# Reading a Nanobody Interface: Redox-Active Disulfide Protein 2

The target is redox-active disulfide protein 2 from Planctomycetia, possibly a single domain of it. It carries a Cys-Ser-Lys-Cys motif, a pattern typical of proteins that handle thiols and disulfides.

Target sequence: MAKIQVLGTGCSKCGYLLKNAEAVVEERQAGDTVEKVDDIMEVLEFNPSALPALAIDGKVVSVGTVPSPTEIHQLIDQSNQRENL

The binder is a nanobody, numbered sequentially along its chain.

Starting binder sequence: EVQLQASGGGFVQPGGSLRLSCAASGYTDGIALWGWFRQAPGKEREFVSAILADSSGTTYYADSVKGRFTISRDNSKNTVYLQMNSLRAEDTATYYCAPLVELRDSYGGGFRFYWGQGTQVTVSS

Co-folded model of the target and the binder:
Amino acid sequence: MAKIQVLGTGCSKCGYLLKNAEAVVEERQAGDTVEKVDDIMEVLEFNPSALPALAIDGKVVSVGTVPSPTEIHQLIDQSNQRENL
Amino acid sequence: EVQLQASGGGFVQPGGSLRLSCAASGYTDGIALWGWFRQAPGKEREFVSAILADSSGTTYYADSVKGRFTISRDNSKNTVYLQMNSLRAEDTATYYCAPLVELRDSYGGGFRFYWGQGTQVTVSS
């Protein structure tokens, strides 16, 4: 079960990323959650170098791009199995 | 491409004040906000303050500096300022200014921070 956060608003890539993340969560049926983080203070606290950004369990894993649904599946799987940083 | 010049750092005793400035030149179209960030040795860069580039001029501050620091800008000069009062040892860091710039490519629009060289602030007795 992963907490997925899509950081950013006001851009077309931001919307596409949210749609891809929602599709992945729906497809996985694993109790994952996705939320949009559009409050500028919250976004700045993640310290992303670019927007949109994707965070999994509070860790930024993608910036400035729109990962495909396949890539998001992989990022979630990697986050669930990651024991070294 | 946007070019940034941050200045105004120095050595100051606890309780003292400094005023940082950041001037942007070159391509400045599409700036959405100006941010001040800082990085102490061995730590990650952290957010300090931001000001929106729109007519509202809404300001934001990290809790650690709220009430002590004031961000402002001069739209006619593409310059932002950070007035730092009541400085403490924990404010010691390299301070960076960074505009957040809207960029569009073939896949759509997004935003990116541009970083200049920082200016050192040292607060020590």

Every structure and every change in binding described here is a computed prediction; nothing has been measured.

The site has three neighboring parts. One holds target Cys11, Ser12, Lys13 and Tyr16. The second is a greasy helical face of Ile40, Met41 and Leu44. The third is a loop running from Pro48 to Pro52, with Gly64 and Val66 nearby. In the starting model, binder Leu33, Phe47 and Tyr60 cover the helical face. The long CDR3 loop handles the rest: Asp105 forms a salt bridge with target Lys13, Phe111 sits against Cys11 and Leu51, and Phe113 rests on Leu44 and Ser49.

Each candidate below changes the parent sequence, meaning the best design so far. Try to guess each result from the heading.

## 1. p.Tyr107Trp with p.Gly108Leu

If p.Tyr107Trp and p.Gly108Leu are introduced, the predicted verdict for binding is impairment, so the parent sequence stays. Both residues lie in CDR3. In the parent, Tyr107 lightly touches target Lys13 and Tyr16, and Gly108 grazes Ser12 and Lys13. The model gives neither new side chain a dependable position. Leu108 may simply add bulk where glycine has no side chain, but the pair cannot be separated.

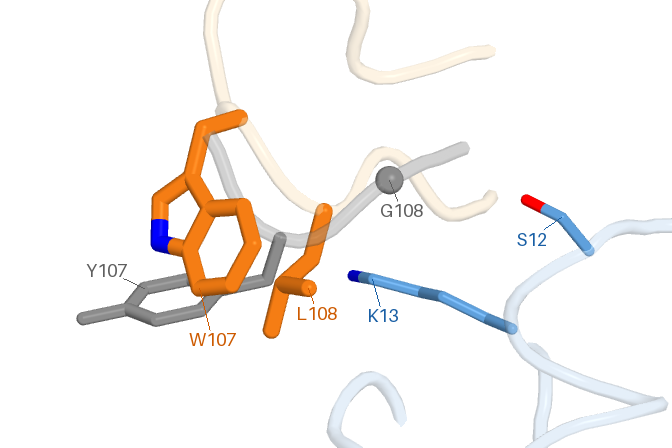
Close-up of p.Gly108Leu and p.Tyr107Trp near target Ser12 and Lys13, with old side chains gray, new ones orange and target residues blue. In every panel, a dashed line is a polar contact in that particular model; the text counts only contacts that most of the models share.

## 2. p.Phe111Leu

For the mutation p.Phe111Leu, the predicted affinity flag is down, and the parent sequence is kept. Phe111, in CDR3, lies against target Cys11 and Leu51 and also pairs with Leu51 backbone to backbone. Leu111 has no reliable modelled placement. As this mutation is alone, the loss belongs to it. Leucine is greasy but smaller and not aromatic, so it probably covers this patch less well.

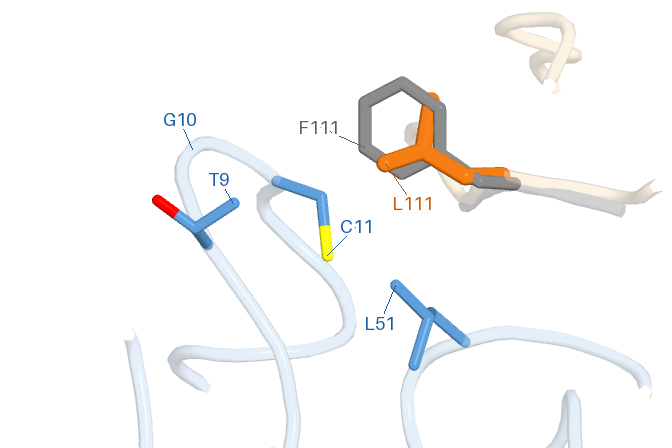
Close-up of p.Phe111Leu with target Thr9, Gly10, Cys11 and Leu51.

## 3. p.Gly109Leu with p.Phe113Arg

The p.Gly109Leu, p.Phe113Arg variant is likely to bind the target less avidly than the parent sequence, which carries on unchanged. In the parent, the backbone of Gly109 hydrogen-bonds to target Ser12 and Lys13, while Phe113 covers Leu44 and Ser49 and pairs with Ser49 through its backbone. Neither replacement is placed with confidence. Arg113 puts a positive charge where an aromatic ring met greasy Leu44, a plausible cost, though Leu109 may share the blame.

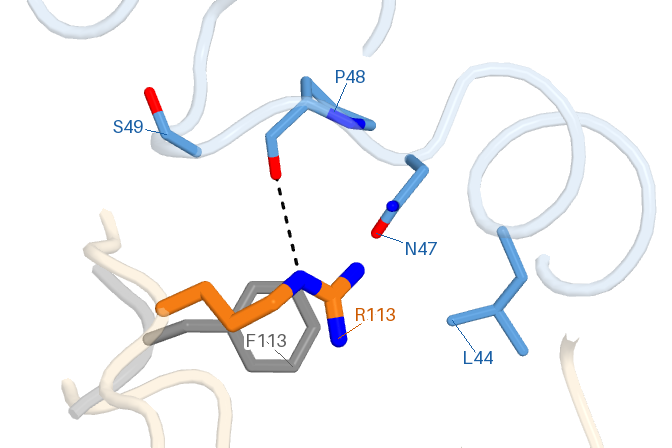
Close-up of p.Phe113Arg with target Leu44, Asn47, Pro48 and Ser49.

## 4. p.Leu33Lys with p.Asp105Tyr

If p.Leu33Lys and p.Asp105Tyr are introduced, the predicted verdict for binding is a large impairment; neither is carried forward. Leu33, in CDR1, rests on target Ile40, and Asp105 forms the salt bridge with Lys13. The new residues have no trustworthy modelled contacts. The likely trouble is charge: lysine is a poor match for greasy Ile40, and tyrosine cannot replace aspartate's negative charge opposite Lys13. Which matters more is unknown.

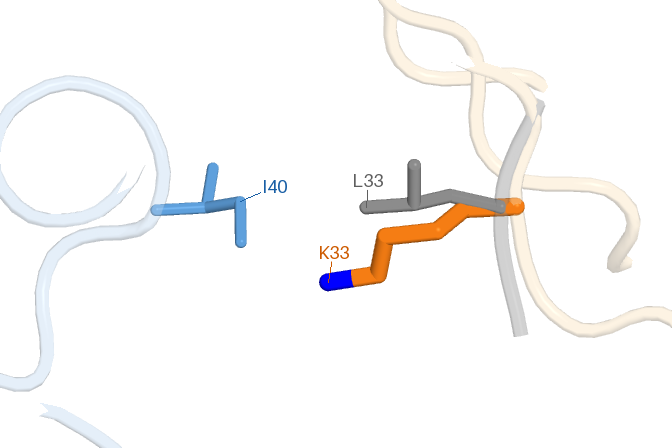
Close-up of p.Leu33Lys, laid onto the earlier design's pose, with target Ile40.

## 5. p.Asp105Asn with p.Phe111Asp

For p.Asp105Asn with p.Phe111Asp, the predicted affinity flag is down, and the parent sequence stands. Asparagine is close to aspartate in size but neutral, so it cannot form the salt bridge to target Lys13. Asp111 replaces a ring with a small charged group beside Cys11 and Leu51, which probably suits that greasy contact badly. The model does not settle where either new side chain goes, and the two effects remain entangled.

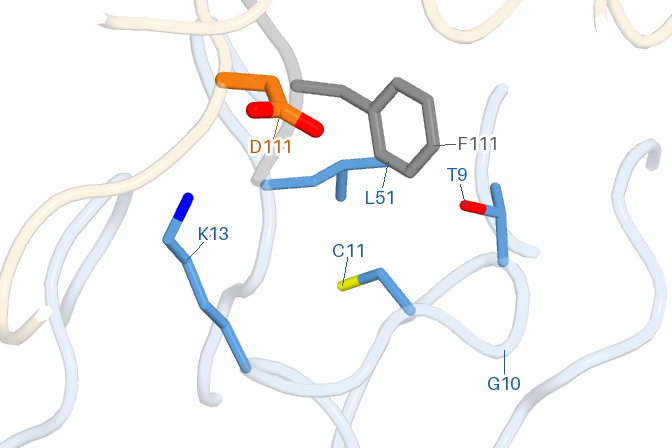
Close-up of p.Phe111Asp with target Thr9, Gly10, Cys11, Lys13 and Leu51.

## 6. p.Asp105Ser with p.Phe111Leu

The p.Asp105Ser, p.Phe111Leu variant is likely to bind the target less avidly than the parent sequence, so both mutations are dropped. Leu111 is already predicted to be harmful by itself. Ser105 is small and uncharged, so the salt bridge to target Lys13 should go too. How much that adds is unclear, because the new contacts are not resolved with confidence.

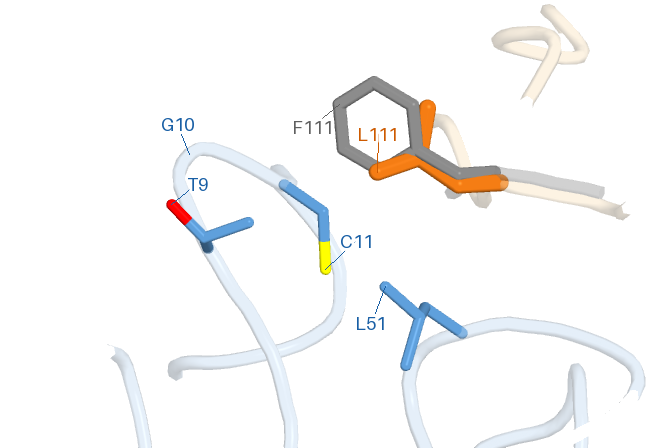
Close-up of p.Phe111Leu, from the candidate that also carries p.Asp105Ser, with target Thr9, Gly10, Cys11 and Leu51.

## 7. p.Asp29Glu with p.Phe111Pro

If p.Asp29Glu and p.Phe111Pro are introduced, the predicted verdict for binding is a large impairment, and the parent sequence remains. Asp29, in CDR1, has no steady contact with the target, and glutamate keeps its charge. Phe111 is the busier position. Proline is smaller and has no aromatic ring, so it likely covers target Cys11 and Leu51 poorly. Still, the candidate does not isolate it, and its modelled placement is uncertain.

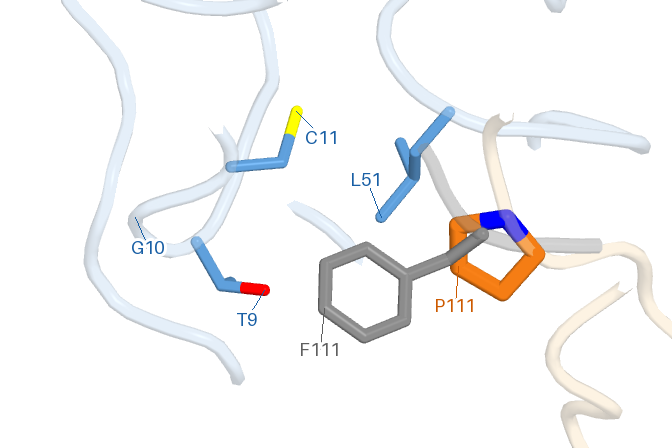
Close-up of p.Phe111Pro with target Thr9, Gly10, Cys11 and Leu51.

## 8. p.Gly109Tyr with p.Phe111Val

For p.Gly109Tyr with p.Phe111Val, the predicted affinity flag is far down; the parent sequence is unchanged. Tyr109 brings a large ring to a spot where glycine offers only backbone, bonded to target Ser12 and Lys13. Val111 is much smaller than the phenylalanine it replaces against Cys11 and Leu51, which may leave that patch thinly covered. No dependable contacts emerge for either, so the blame stays shared.

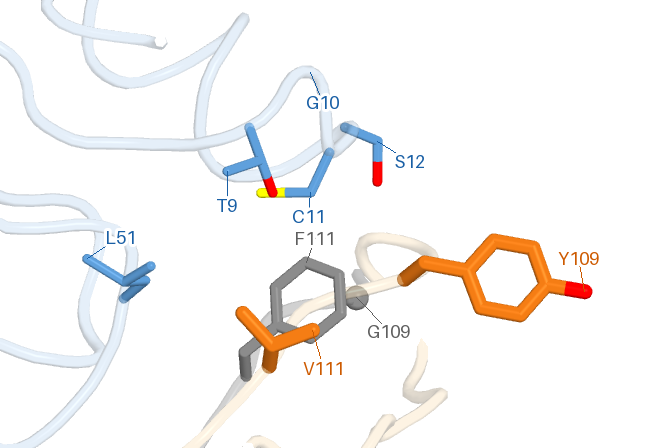
Close-up of p.Phe111Val and p.Gly109Tyr with target Thr9, Gly10, Cys11, Ser12 and Leu51.

## 9. p.Phe111Trp with p.Arg112Phe

The p.Phe111Trp, p.Arg112Phe variant is likely to bind the target far less avidly than the parent sequence, which is retained. Trp111 keeps an aromatic ring, and a larger one, near target Cys11 and Leu51. Phe112 replaces a charged side chain that rests on target Ala50. Neither is confidently placed, and the contacts do not explain so large a predicted loss.

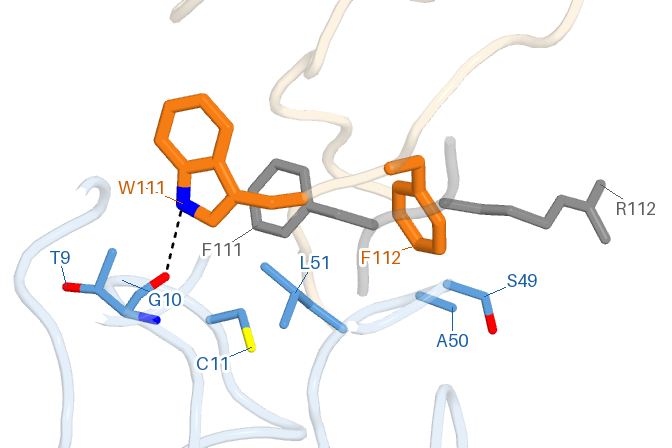
Close-up of p.Phe111Trp and p.Arg112Phe with target Thr9, Gly10, Cys11, Ser49, Ala50 and Leu51.

## 10. p.Gly108Asp with p.Gly110Ser

If p.Gly108Asp and p.Gly110Ser are introduced, the predicted verdict for binding is impairment, and both glycines stay. Gly108 skims target Ser12 and Lys13; Gly110 skims Cys11, Lys13 and Leu51. An aspartate near Lys13 looks attractive on charge alone, yet the model shows no dependable new salt bridge. The contacts leave the result unexplained.

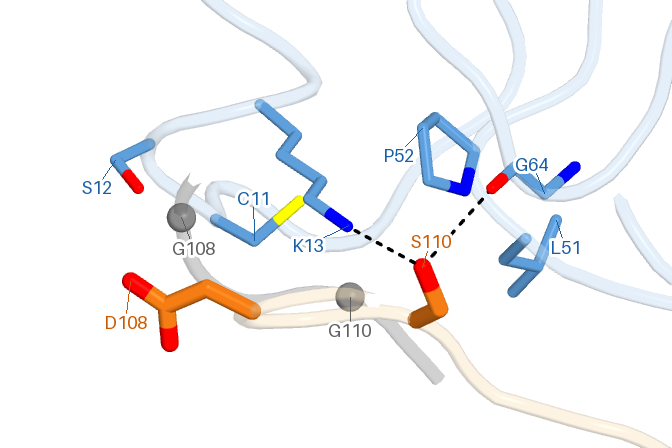
Close-up of p.Gly110Ser and p.Gly108Asp with target Cys11, Ser12, Lys13, Leu51, Pro52 and Gly64.

## 11. p.Tyr107Asp with p.Phe111Thr

For p.Tyr107Asp with p.Phe111Thr, the predicted affinity flag is far down, so neither mutation is kept. Asp107 replaces a ring that lightly touches target Lys13 and Tyr16. Thr111 is small and partly polar, and probably a weak substitute for phenylalanine against Cys11 and Leu51. Neither new contact is modelled reliably, and the separate contributions are unknown.

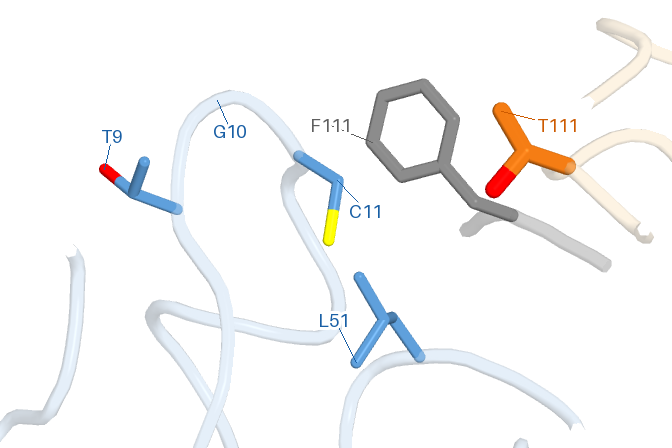
Close-up of p.Phe111Thr, laid onto the earlier design's pose, with target Thr9, Gly10, Cys11 and Leu51.

## 12. p.Ala32Ser with p.Leu33Ile

The p.Ala32Ser, p.Leu33Ile variant is likely to bind the target less avidly than the parent sequence, which goes forward as it was. Both positions are in CDR1. Ala32 has no steady target contact, while Leu33 covers target Ile40. Isoleucine is as greasy as leucine and the same size, differing only in shape, so the chemistry offers no clear reason for the loss. The new placements are unresolved.

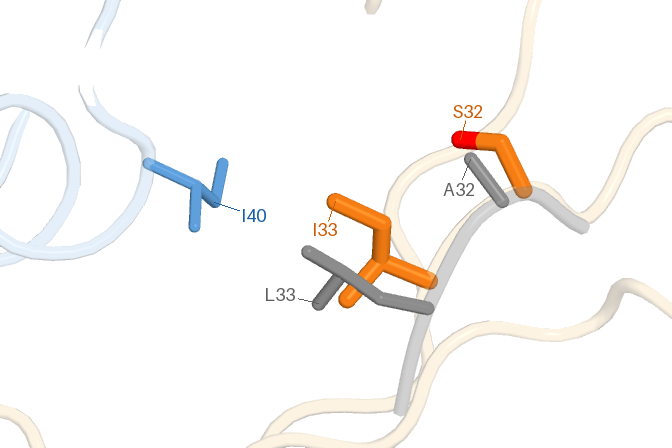
Close-up of p.Leu33Ile and p.Ala32Ser with target Ile40.

## 13. p.Gly108Tyr with p.Phe111Leu

If p.Gly108Tyr and p.Phe111Leu are introduced, the predicted verdict for binding is impairment, leaving the parent sequence in place. Leu111 again gives up the aromatic ring facing target Cys11 and Leu51, and alone it is already predicted to hurt. Tyr108 puts a large side chain near Ser12 and Lys13 but shows no dependable contact, so there is no sign that it compensates.

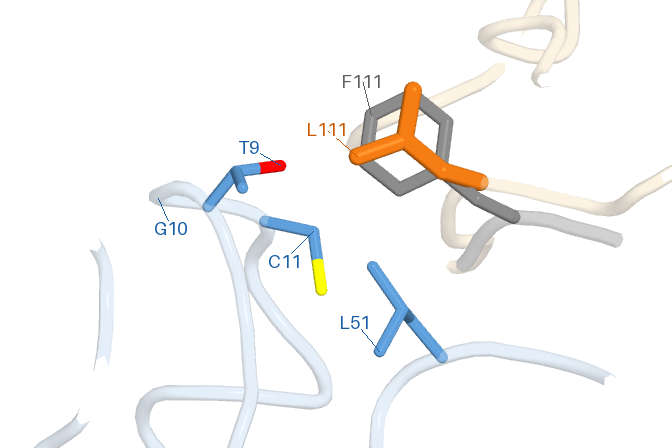
Close-up of p.Phe111Leu, from the candidate that also carries p.Gly108Tyr, with target Thr9, Gly10, Cys11 and Leu51.

## 14. p.Gly109Val with p.Gly110His

For p.Gly109Val with p.Gly110His, the predicted affinity flag is up, and both mutations enter the parent sequence. Val109 keeps the backbone hydrogen bonds to target Ser12 and Lys13 while its side chain gains a contact with Cys11. His110 hydrogen-bonds to Lys13 and lies against it, where glycine only brushed past. The probable benefit is added side-chain contact without loss of the backbone pairing, though the two shares cannot be divided.

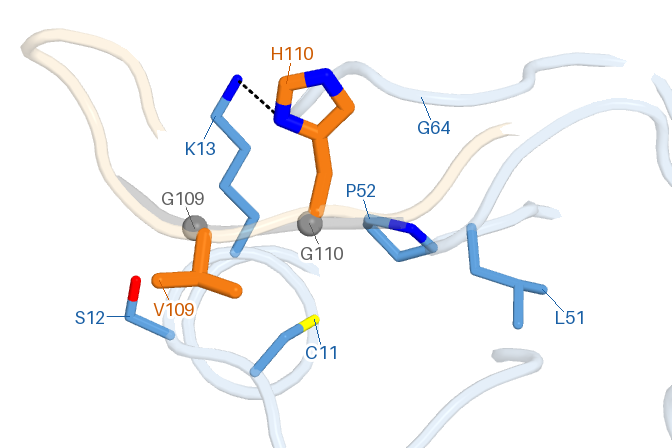
Close-up of p.Gly109Val and p.Gly110His with target Cys11, Ser12, Lys13, Leu51, Pro52 and Gly64.

## 15. p.Val109Tyr with p.Phe111Tyr

The p.Val109Tyr, p.Phe111Tyr variant is likely to bind the target less avidly than the parent sequence, so Val109 and Phe111 remain. Tyr111 preserves the modelled contacts with target Cys11 and Leu51, including the backbone pairing. Tyr109 keeps the backbone bond to Ser12 but loses both the Cys11 contact and the backbone pairing with Lys13. Those losses at 109 are the likelier cause, although Tyr111 is not cleared.

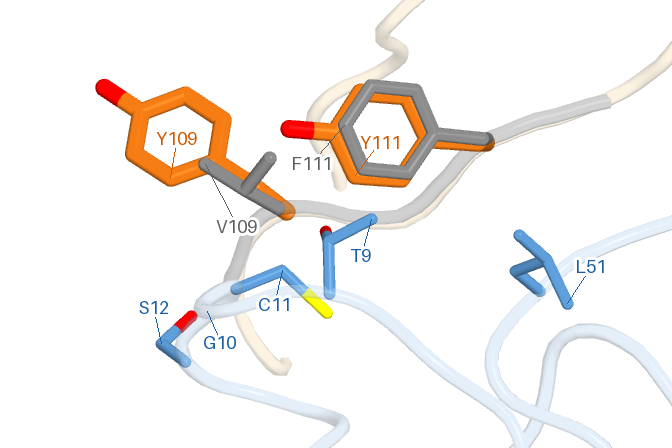
Close-up of p.Phe111Tyr and p.Val109Tyr with target Thr9, Gly10, Cys11, Ser12 and Leu51.

## 16. p.Tyr107Ile with p.His110Trp

If p.Tyr107Ile and p.His110Trp are introduced, the predicted verdict for binding is improvement, and both join the parent sequence. Ile107 settles firmly against target Lys13 and Tyr16, which tyrosine only grazed. Trp110 gives up histidine's hydrogen bond to Lys13 but spreads over Lys13, Ala50 and Gly64. Elsewhere, Leu33 loses its contact with Ile40 and Arg112 its contact with target Ala50. The broader contact of the large tryptophan ring may outweigh these losses, with Ile107's share unknown.

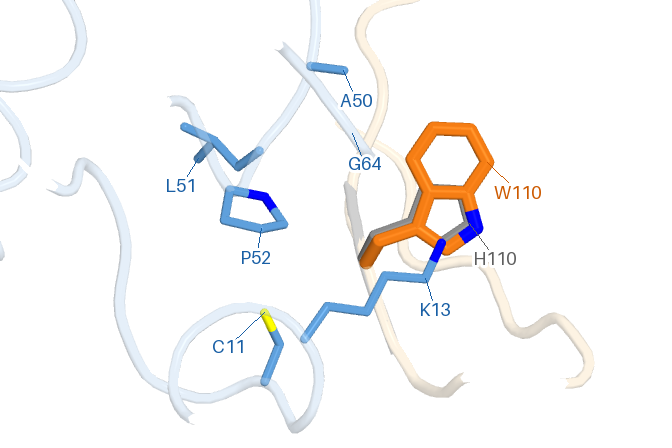
Close-up of p.His110Trp with target Cys11, Lys13, Ala50, Leu51, Pro52 and Gly64.

## 17. p.Ala50Ile

For the mutation p.Ala50Ile, the predicted affinity flag is up, and binder Ile50 is carried forward. This CDR2 position faces target Leu44, which alanine touches only lightly. Isoleucine is larger and just as nonpolar, so it makes a fuller contact, a likely reason for the gain. Binder Leu33 also regains target Ile40, while Phe113 loses its side-chain contact with Ser49. With no second mutation, the predicted benefit belongs to this one.

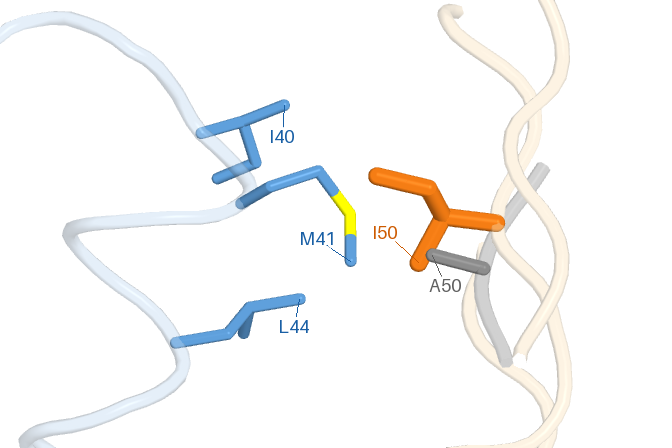
Close-up of p.Ala50Ile in the binder with target Ile40, Met41 and Leu44.

## 18. p.Leu100Met with p.Phe113Ala

The p.Leu100Met, p.Phe113Ala variant is likely to bind the target less avidly than the parent sequence, which is kept. Met100 touches target Leu51 as lightly as leucine did. Ala113 keeps the backbone pairing with Ser49 but loses the side-chain contact with Leu44. Binder Phe37 picks up Leu44, apparently without making good the loss. The missing bulk at 113 is the likelier cause, though the candidate does not prove it.

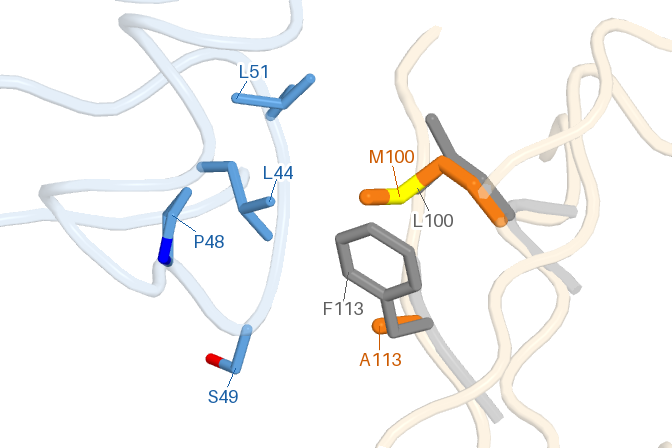
Close-up of p.Phe113Ala and p.Leu100Met with target Leu44, Pro48, Ser49 and Leu51.

## 19. p.Ile50Met with p.Phe111Leu

If p.Ile50Met and p.Phe111Leu are introduced, the predicted verdict for binding is no change, so the parent sequence stays. Met50 reaches target Ile40 and Met41 as well as Leu44. Leu111 keeps Leu51 and its backbone pairing but loses Cys11. The wider reach at 50 may offset the smaller side chain at 111, but this pair cannot show that.

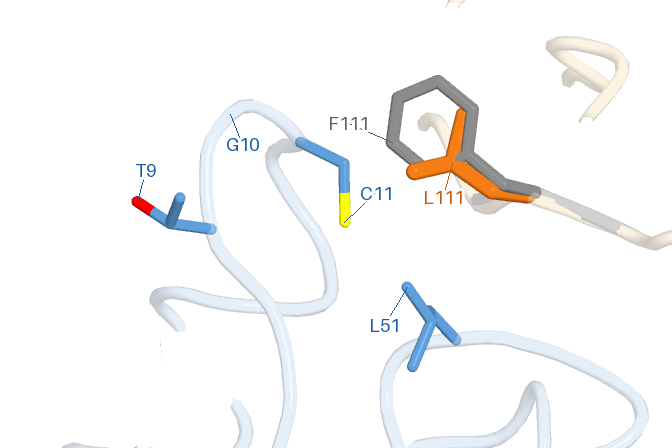
Close-up of p.Phe111Leu, from the candidate that also carries p.Ile50Met, with target Thr9, Gly10, Cys11 and Leu51.

## The best design

The best design is the parent sequence from candidate 17. Relative to the start it carries p.Ala50Ile, p.Tyr107Ile, p.Gly109Val and p.Gly110Trp, and it is predicted to bind far better. Its modelled interface is confident, but whether it binds in reality is unknown.

Final binder sequence: EVQLQASGGGFVQPGGSLRLSCAASGYTDGIALWGWFRQAPGKEREFVSIILADSSGTTYYADSVKGRFTISRDNSKNTVYLQMNSLRAEDTATYYCAPLVELRDSIGVWFRFYWGQGTQVTVSS

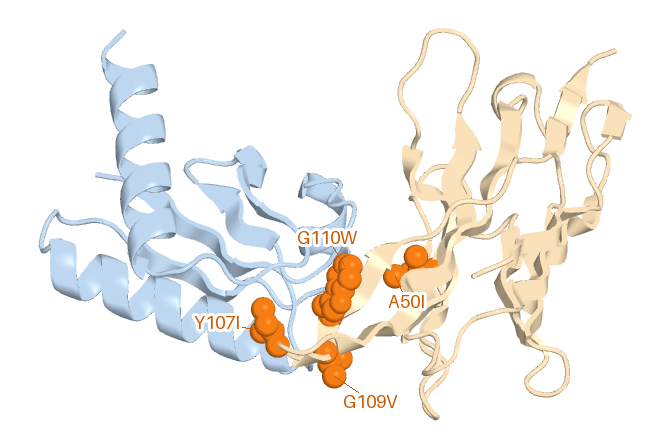
The whole final complex, with the target pale blue, the binder pale orange and the side chains that differ from the start shown as orange spheres.

## What this target wants from a binder

The predictions favor a greasy surface over the target's helical face. Position 50 gives the cleanest lesson: isoleucine beats alanine on its own, while methionine is tested only alongside another change. Leu33, Phe47 and Tyr60 complete this cover. Replacing Leu33 with lysine or isoleucine accompanies losses, always with a second mutation present.

Around target Cys11 and Lys13, the predictions favor a compact valine at 109, which keeps the backbone pairing; leucine and tyrosine there appear only in weaker candidates. Isoleucine at 107 and a broad tryptophan at 110 look favorable together, but their effects are not separated. Gly108 is best left alone, since leucine, aspartate and tyrosine all appear in losing pairs. Asp105 is worth keeping for its negative charge opposite Lys13, though its replacements, too, were never tested alone.

Near the target's Ser49 to Leu51 stretch, keep phenylalanine at 111 and 113. Leucine at 111 is predicted to hurt the starting design by itself, yet is tolerated later beside Met50, so the preference depends on context. At 113, arginine and alanine both accompany losses. Above all, avoid small or charged side chains where an aromatic ring covers greasy target residues, and avoid bulk that costs the CDR3 loop its backbone pairing.